# Antibody variants against NTF2-related export protein

The target is NTF2-related export protein from Meloidogyne: MAYNTNFDQVGQAFIAHYYSKFDVPDVAARTAGLTDLYDADLSFMTFEGTPVRGRAAILEKFGSLQFRSIQHAITMTDCQPLPDGSILVTVIGQLKTDDDPVNSFNHCFVLKPNTTGSFYISNEIFRLILH

The starting antibody Fv, with its heavy (HC) and light (LC) chains each numbered sequentially, is: VH: QVELVQSGAEVKKPGESLKISCKGSGYFFLFYLIGWVRQAPGKGLEWMGIINLIFDDTRYSPSFQGQVTISADKSISTAYLQWSSLKASDTAMYYCARLTRGDDASVALYWGQGTLVTVSS VL: DIALTQPASVSGSPGQSITISCTGTSSDIGDLDYISWYQQHPGKAPKLMIYEVSKRPSGVSNRFSGSKSGNTASLTISGLQAEDEADYYCSSFDDSLYSAVFGGGTKLTVL

Nothing here is measured in a laboratory: every structure and every effect is a computed prediction.

## 1. HC F28I

HC Phe28, in CDR-H1, rests against Ala13, Phe14 and His17 on a target helix, and F28I replaces its ring with a branched aliphatic group. Our calculations indicate that the mutation strongly disfavors complex formation. The mutant has no reliably modelled binding mode. Since isoleucine is also hydrophobic, the helix probably needs the reach or flat face of the ring.

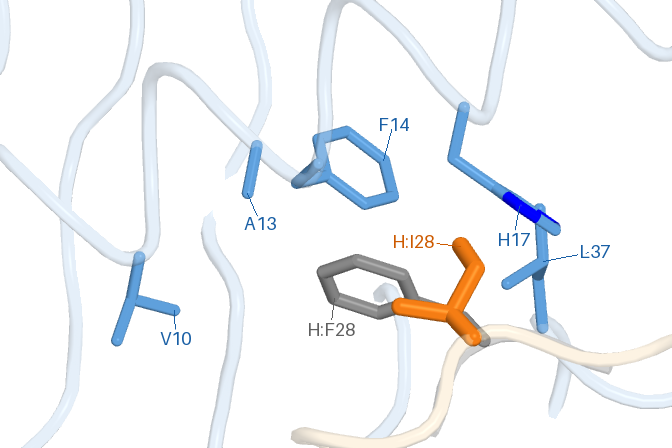
HC F28I is overlaid on the parent complex near target Ala13, Phe14 and His17, with the old side chain gray, the new one orange and target residues blue. Dashes in these pictures mark polar contacts in a single prediction; the text counts only contacts that most of the models share.

## 2. HC Y32A

Y32A trims HC Tyr32, a CDR-H1 residue that lies against target Asp36 and hydrogen-bonds to its backbone. The mutation makes predicted binding much weaker, and the antibody can no longer be placed with confidence. A methyl group offers neither the ring's surface nor its hydroxyl, and either loss could be responsible.

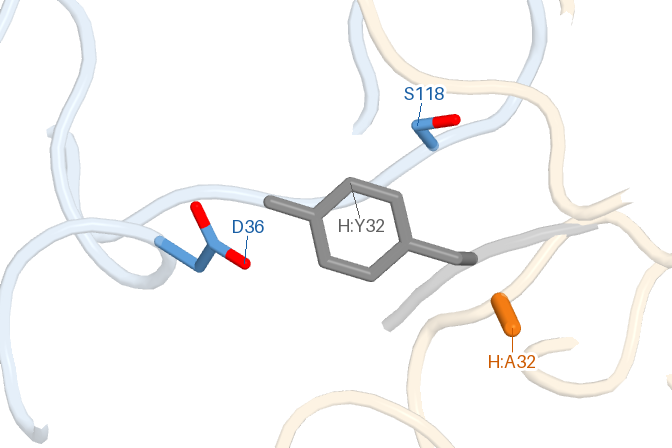
HC Y32A is overlaid on the parent complex beside target Asp36 and Ser118.

## 3. HC F28T

F28T puts a small polar residue where HC Phe28 meets target Ala13, Phe14 and His17. The predicted affinity of this mutant, set against the parent sequence, comes out far behind. No dependable complex emerges. Threonine likely covers too little of the helix while bringing a hydroxyl to a largely nonpolar patch.

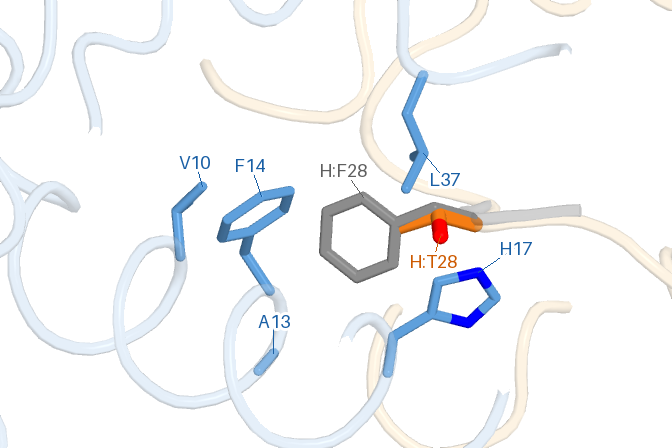
HC F28T is overlaid on the parent complex near target Ala13, Phe14 and His17.

## 4. HC I54A

I54A shortens HC Ile54 in CDR-H2, whose side chain touches target Val10 and Phe119 while its backbone hydrogen-bonds to target Asn6. Our calculations indicate that the mutation strongly favors complex formation, and this mutant becomes the parent sequence.

HC Ala54 gives up target Val10, keeps the other contacts and adds a backbone hydrogen bond to target Asn4. Elsewhere, HC Leu33 now meets target Gly117 and Ser118, and framework residue HC Lys74 hydrogen-bonds to target Gln9. The smaller side chain may relieve crowding and let neighboring parts of the HC settle closer.

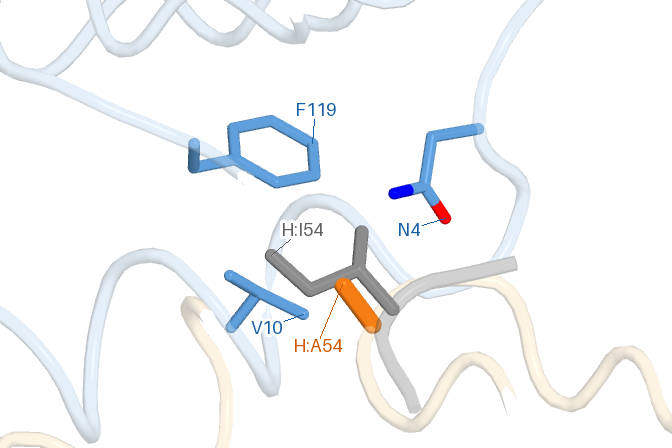
HC I54A is shown with target Asn4, Val10 and Phe119.

## 5. HC F28I

F28I is now made alongside HC Ala54, with HC Phe28 still lying on target Ala13, Phe14 and His17. The mutation makes computed binding weaker.

HC Ile28 reaches the same residues, while HC Leu30 gains contact with target Gln9 and HC Phe31 trades target Tyr120 for Val10. Hydrogen bonds from HC Tyr32 to target Asp36 and from HC Lys74 to target Gln9 disappear. The loop seems to shift to accommodate isoleucine, at its neighbors' expense.

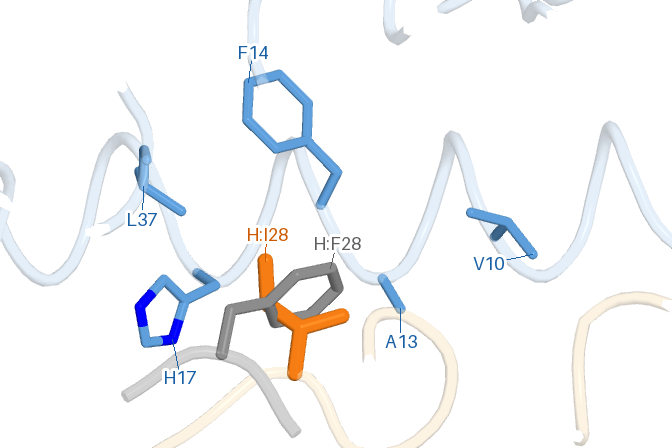
HC F28I is shown with target Val10, Ala13, Phe14, His17 and Leu37.

## 6. HC R98Q

HC Arg98 in CDR-H3 forms a salt bridge with target Asp36, and R98Q substitutes a shorter, neutral side chain. Set against the parent sequence, the mutant's predicted affinity comes out far behind. Its position on the target is uncertain. Loss of the charge pair is one possible cause, but arginine at the base of CDR-H3 may also support the loop's shape.

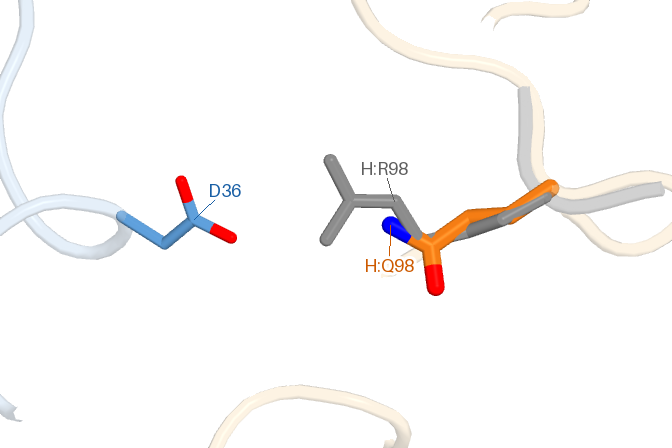
HC R98Q is overlaid on the parent complex beside target Asp36.

## 7. LC D95T

D95T removes the charge of LC Asp95, a CDR-L3 residue that touches Thr116 in a target loop. Our calculations indicate that the mutation favors complex formation, so it joins HC I54A in the parent sequence.

LC Thr95 still touches target Thr116. At target Asp36, the backbone of HC Phe28 gains a hydrogen bond and HC Arg98 loses its salt bridge, which therefore appears dispensable here. A neutral residue may be easier than a carboxylate to bury against target Thr116, though the HC rearrangement could also contribute.

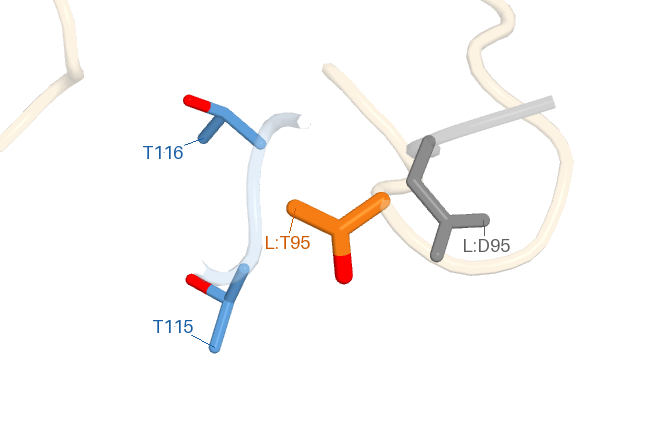
LC D95T is shown with target Thr115 and Thr116.

## 8. HC F28I

F28I is made in this new background, where HC Phe28 contacts target Ala13, Phe14, His17 and Leu37, and its backbone hydrogen-bonds to target Asp36. The mutation makes predicted binding much weaker.

HC Ile28 retains only target Ala13, Phe14 and His17. HC Tyr32 lets go of target Asp36, and HC Phe31 again exchanges target Tyr120 for Val10, while HC Leu30 and Lys74 settle against target Gln9. This suggests that the phenyl ring holds CDR-H1 where it can engage both the Phe14 and Asp36 regions of the target.

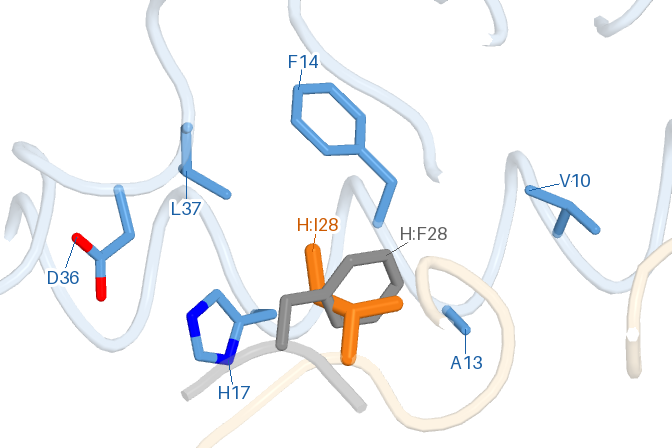
HC F28I is shown with target Ala13, Phe14, His17, Asp36 and Leu37.

## 9. HC L99I

L99I moves the side-chain branch point of HC Leu99, a CDR-H3 residue with no persistent target contact. The mutant's computed affinity comes out behind that of the parent sequence.

HC Ile99 makes no lasting contact either. However, HC Arg101 exchanges its hydrogen bonds to the backbone of target Asp36 and Tyr38 for packing and a salt bridge with target Asp39. At target Asp36, the HC Arg98 salt bridge returns and the HC Phe28 backbone bond is lost. Branching nearer the main chain may reshape CDR-H3 in a way the added salt bridges cannot offset.

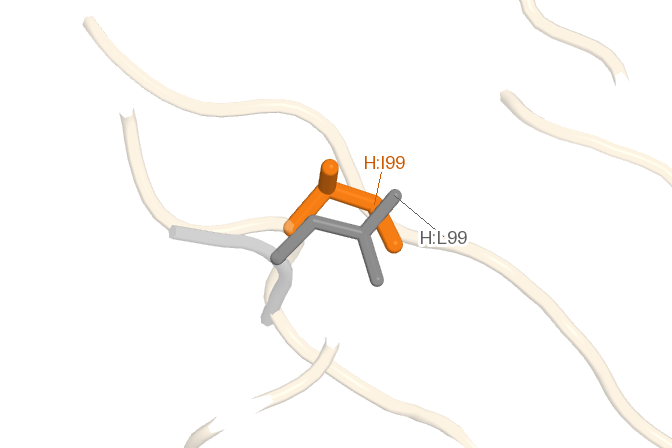
HC L99I is shown with no target residue close enough to be drawn.

## 10. HC Y27G

Y27G removes the side chain of HC Tyr27, which leans on target Asp36 from CDR-H1. Our calculations indicate that the mutation strongly disfavors complex formation, leaving no trustworthy model of the contacts. Besides removing packing surface, glycine probably loosens the backbone right next to HC Phe28.

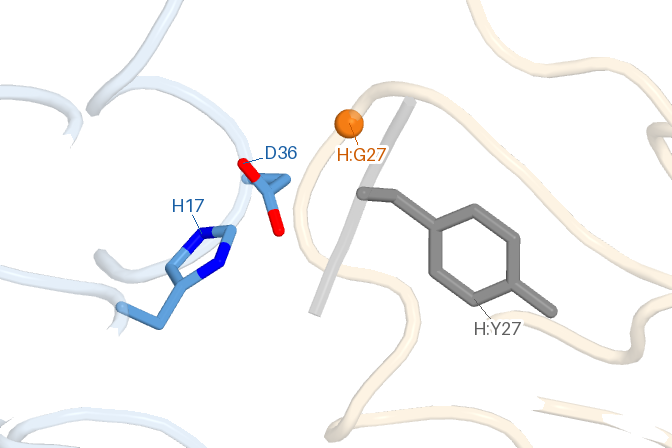
HC Y27G is overlaid on the parent complex near target His17 and Asp36.

## 11. HC F28Y

F28Y adds a hydroxyl to the HC Phe28 ring, which sits among target Ala13, Phe14, His17 and Leu37. The mutation makes predicted binding much weaker, and the bound arrangement is unresolved. Aromatic character alone appears insufficient. The ring's tip may occupy a snug site with no room, or no suitable partner, for a hydroxyl.

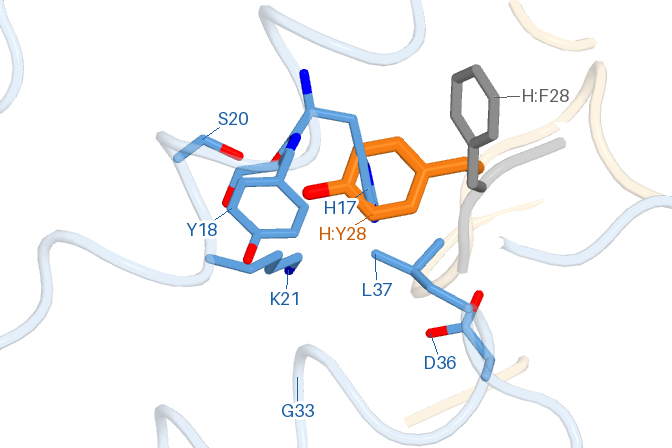
HC F28Y is overlaid on the parent complex near target His17, Tyr18, Asp36 and Leu37.

## 12. HC F55N

F55N places a small amide at HC Phe55 in CDR-H2, whose ring nestles against target Asn4, Gly85, Pro113 and Phe119. Compared with the parent sequence, the mutant's expected affinity comes out far behind. No convincing complex is obtained. Proline and phenylalanine are good partners for an aromatic ring, and asparagine is likely too short and polar to replace it.

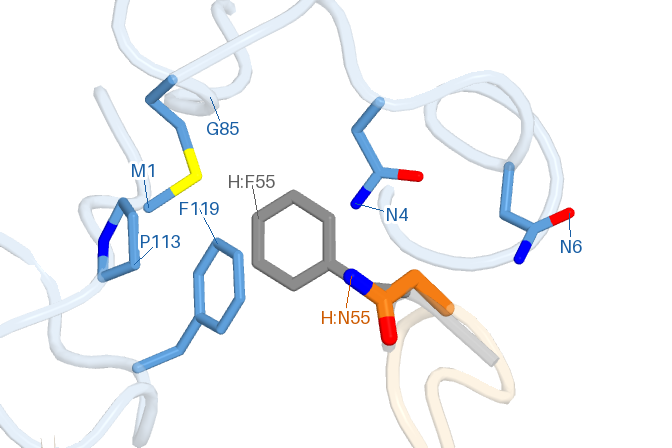
HC F55N is overlaid on the parent complex near target Asn4, Gly85, Pro113 and Phe119.

## 13. HC D103T

D103T replaces HC Asp103, a CDR-H3 residue that does not consistently touch the target. Our calculations indicate that the mutation strongly disfavors complex formation.

HC Thr103 gains a backbone hydrogen bond to target Thr115. Target Asp36 recovers its salt bridge with HC Arg98 but loses the HC Phe28 backbone bond and its packing with HC Tyr32. The local contact does not explain so large a drop, though aspartate may help maintain the conformation of CDR-H3.

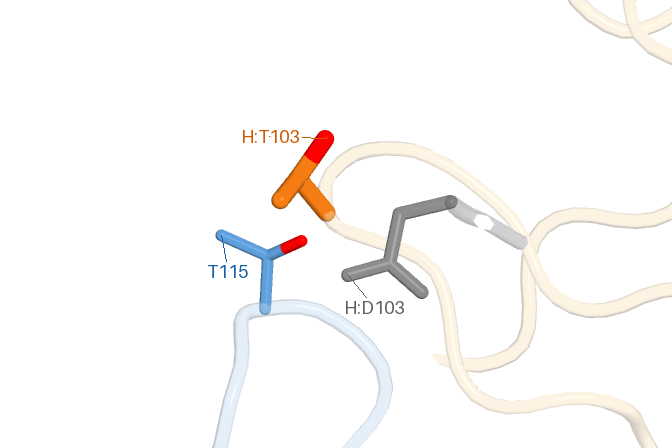
HC D103T is shown near target Thr115, with the parent antibody overlaid on the mutant complex.

## 14. HC A54I

A54I restores isoleucine at HC Ala54, which touches target Phe119 and hydrogen-bonds through its backbone to target Asn4 and Asn6. The mutation makes modelled binding much weaker.

HC Ile54 keeps these contacts and adds target Val10. Meanwhile, HC Lys74 loses its bond to target Gln9, and HC Arg101 meets target Thr116 but loses its bonds to the backbone of target Asp36 and Tyr38. Because the bond to target Asn4 survives, alanine's advantage more likely comes from its small size and the fit this allows elsewhere.

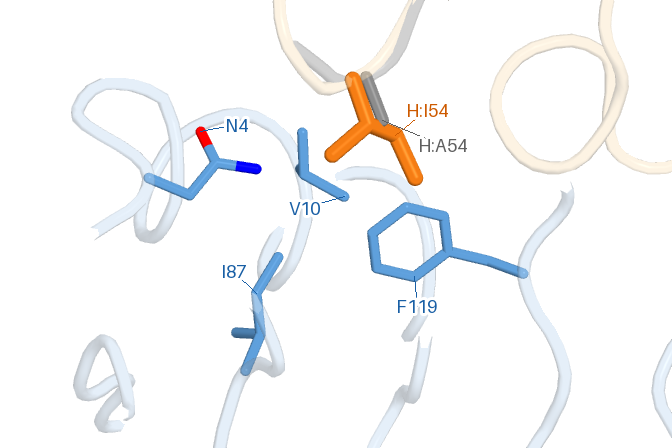
HC A54I is shown with target Asn4, Val10, Ile87 and Phe119.

## 15. HC F55I

F55I puts an aliphatic side chain where the HC Phe55 ring meets target Asn4, Gly85, Pro113 and Phe119. The mutant's predicted affinity falls far behind that of the parent sequence.

HC Ile55 only grazes target Asn4 and Asn6. The HC Phe28 bond to target Asp36 and the HC Arg101 contact with target Ser118 are lost, although HC Arg98 pairs with target Asp36 again and HC Asp104 hydrogen-bonds to target Thr115. Together with F55N, this suggests that the site needs the ring's size and shape as well as its hydrophobicity.

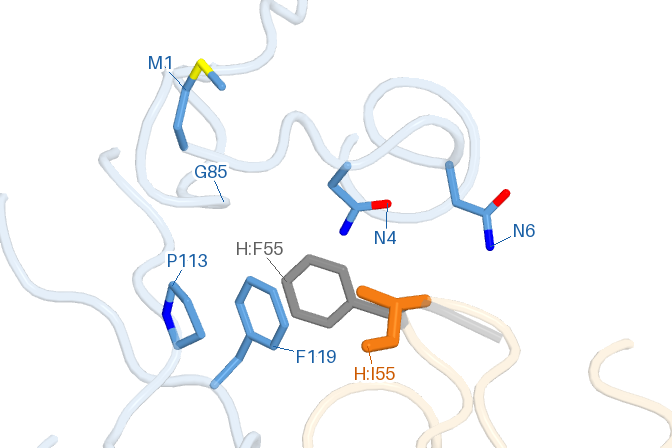
HC F55I is shown with target Asn4, Asn6, Gly85, Pro113 and Phe119.

## 16. HC Y32N

Y32N substitutes an amide for the phenol of HC Tyr32, which lies against target Asp36 and bonds to its backbone. Our calculations indicate that the mutation strongly disfavors complex formation.

HC Asn32 merely brushes target Ser118. HC Phe28 loses its bond to target Asp36, while HC Asp104 gains a backbone hydrogen bond to target Thr115. Asparagine can form hydrogen bonds but, like alanine, appears too short to span the gap to target Asp36.

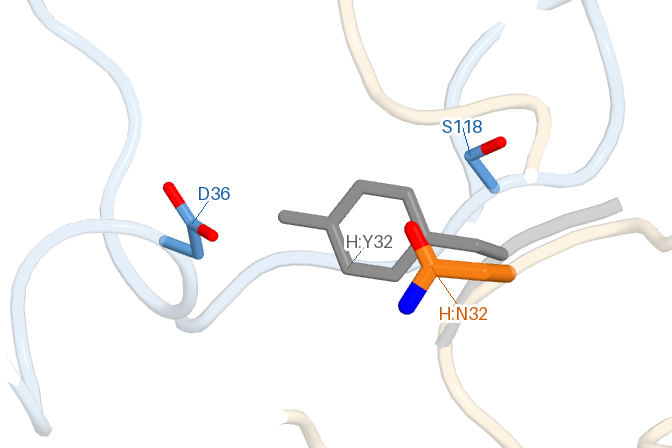
HC Y32N is shown with target Asp36 and Ser118.

## The resulting design and the target's preferences

The best design carries HC I54A and LC D95T, and is predicted to bind far better than the starting antibody. Its sequence is: VH: QVELVQSGAEVKKPGESLKISCKGSGYFFLFYLIGWVRQAPGKGLEWMGIINLAFDDTRYSPSFQGQVTISADKSISTAYLQWSSLKASDTAMYYCARLTRGDDASVALYWGQGTLVTVSS VL: DIALTQPASVSGSPGQSITISCTGTSSDIGDLDYISWYQQHPGKAPKLMIYEVSKRPSGVSNRFSGSKSGNTASLTISGLQAEDEADYYCSSFDTSLYSAVFGGGTKLTVL

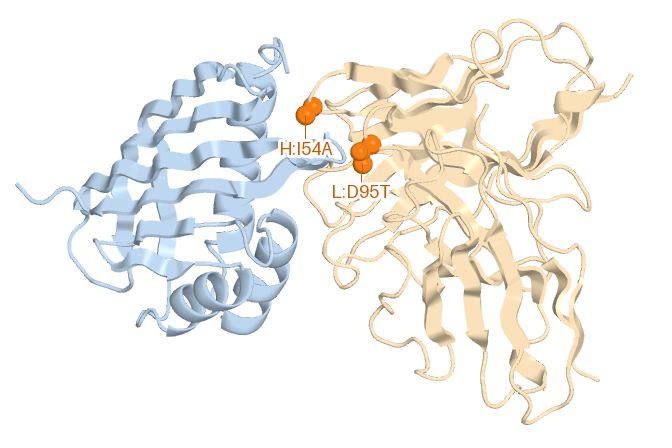
The whole final complex is shown with the target pale blue, the antibody pale orange, and the HC I54A and LC D95T side chains as orange spheres.

The predictions favor an interface carried by HC aromatic residues. They call for phenylalanine at HC 28 against target Ala13, Phe14, His17 and Leu37, phenylalanine at HC 55 against target Pro113 and Phe119, and tyrosines at HC 27 and 32 against target Asp36. HC Phe31 also looks central, contacting target Phe14, Leu37, Leu111, Phe119 and Tyr120 and pairing backbones with Phe119, although no mutant tests it.

Around this core, the predictions favor a small alanine at HC 54 and a neutral threonine at LC 95, beside target Thr116. They also favor keeping HC Arg98, Leu99 and Asp103, which make no steady target contact in the final complex but may shape CDR-H3. They argue against smaller residues at the tested aromatic positions, a hydroxyl at HC 28 and the bulk of isoleucine at HC 54, and against accepting extra salt bridges at the cost of the packing and backbone hydrogen bonds around target Asp36.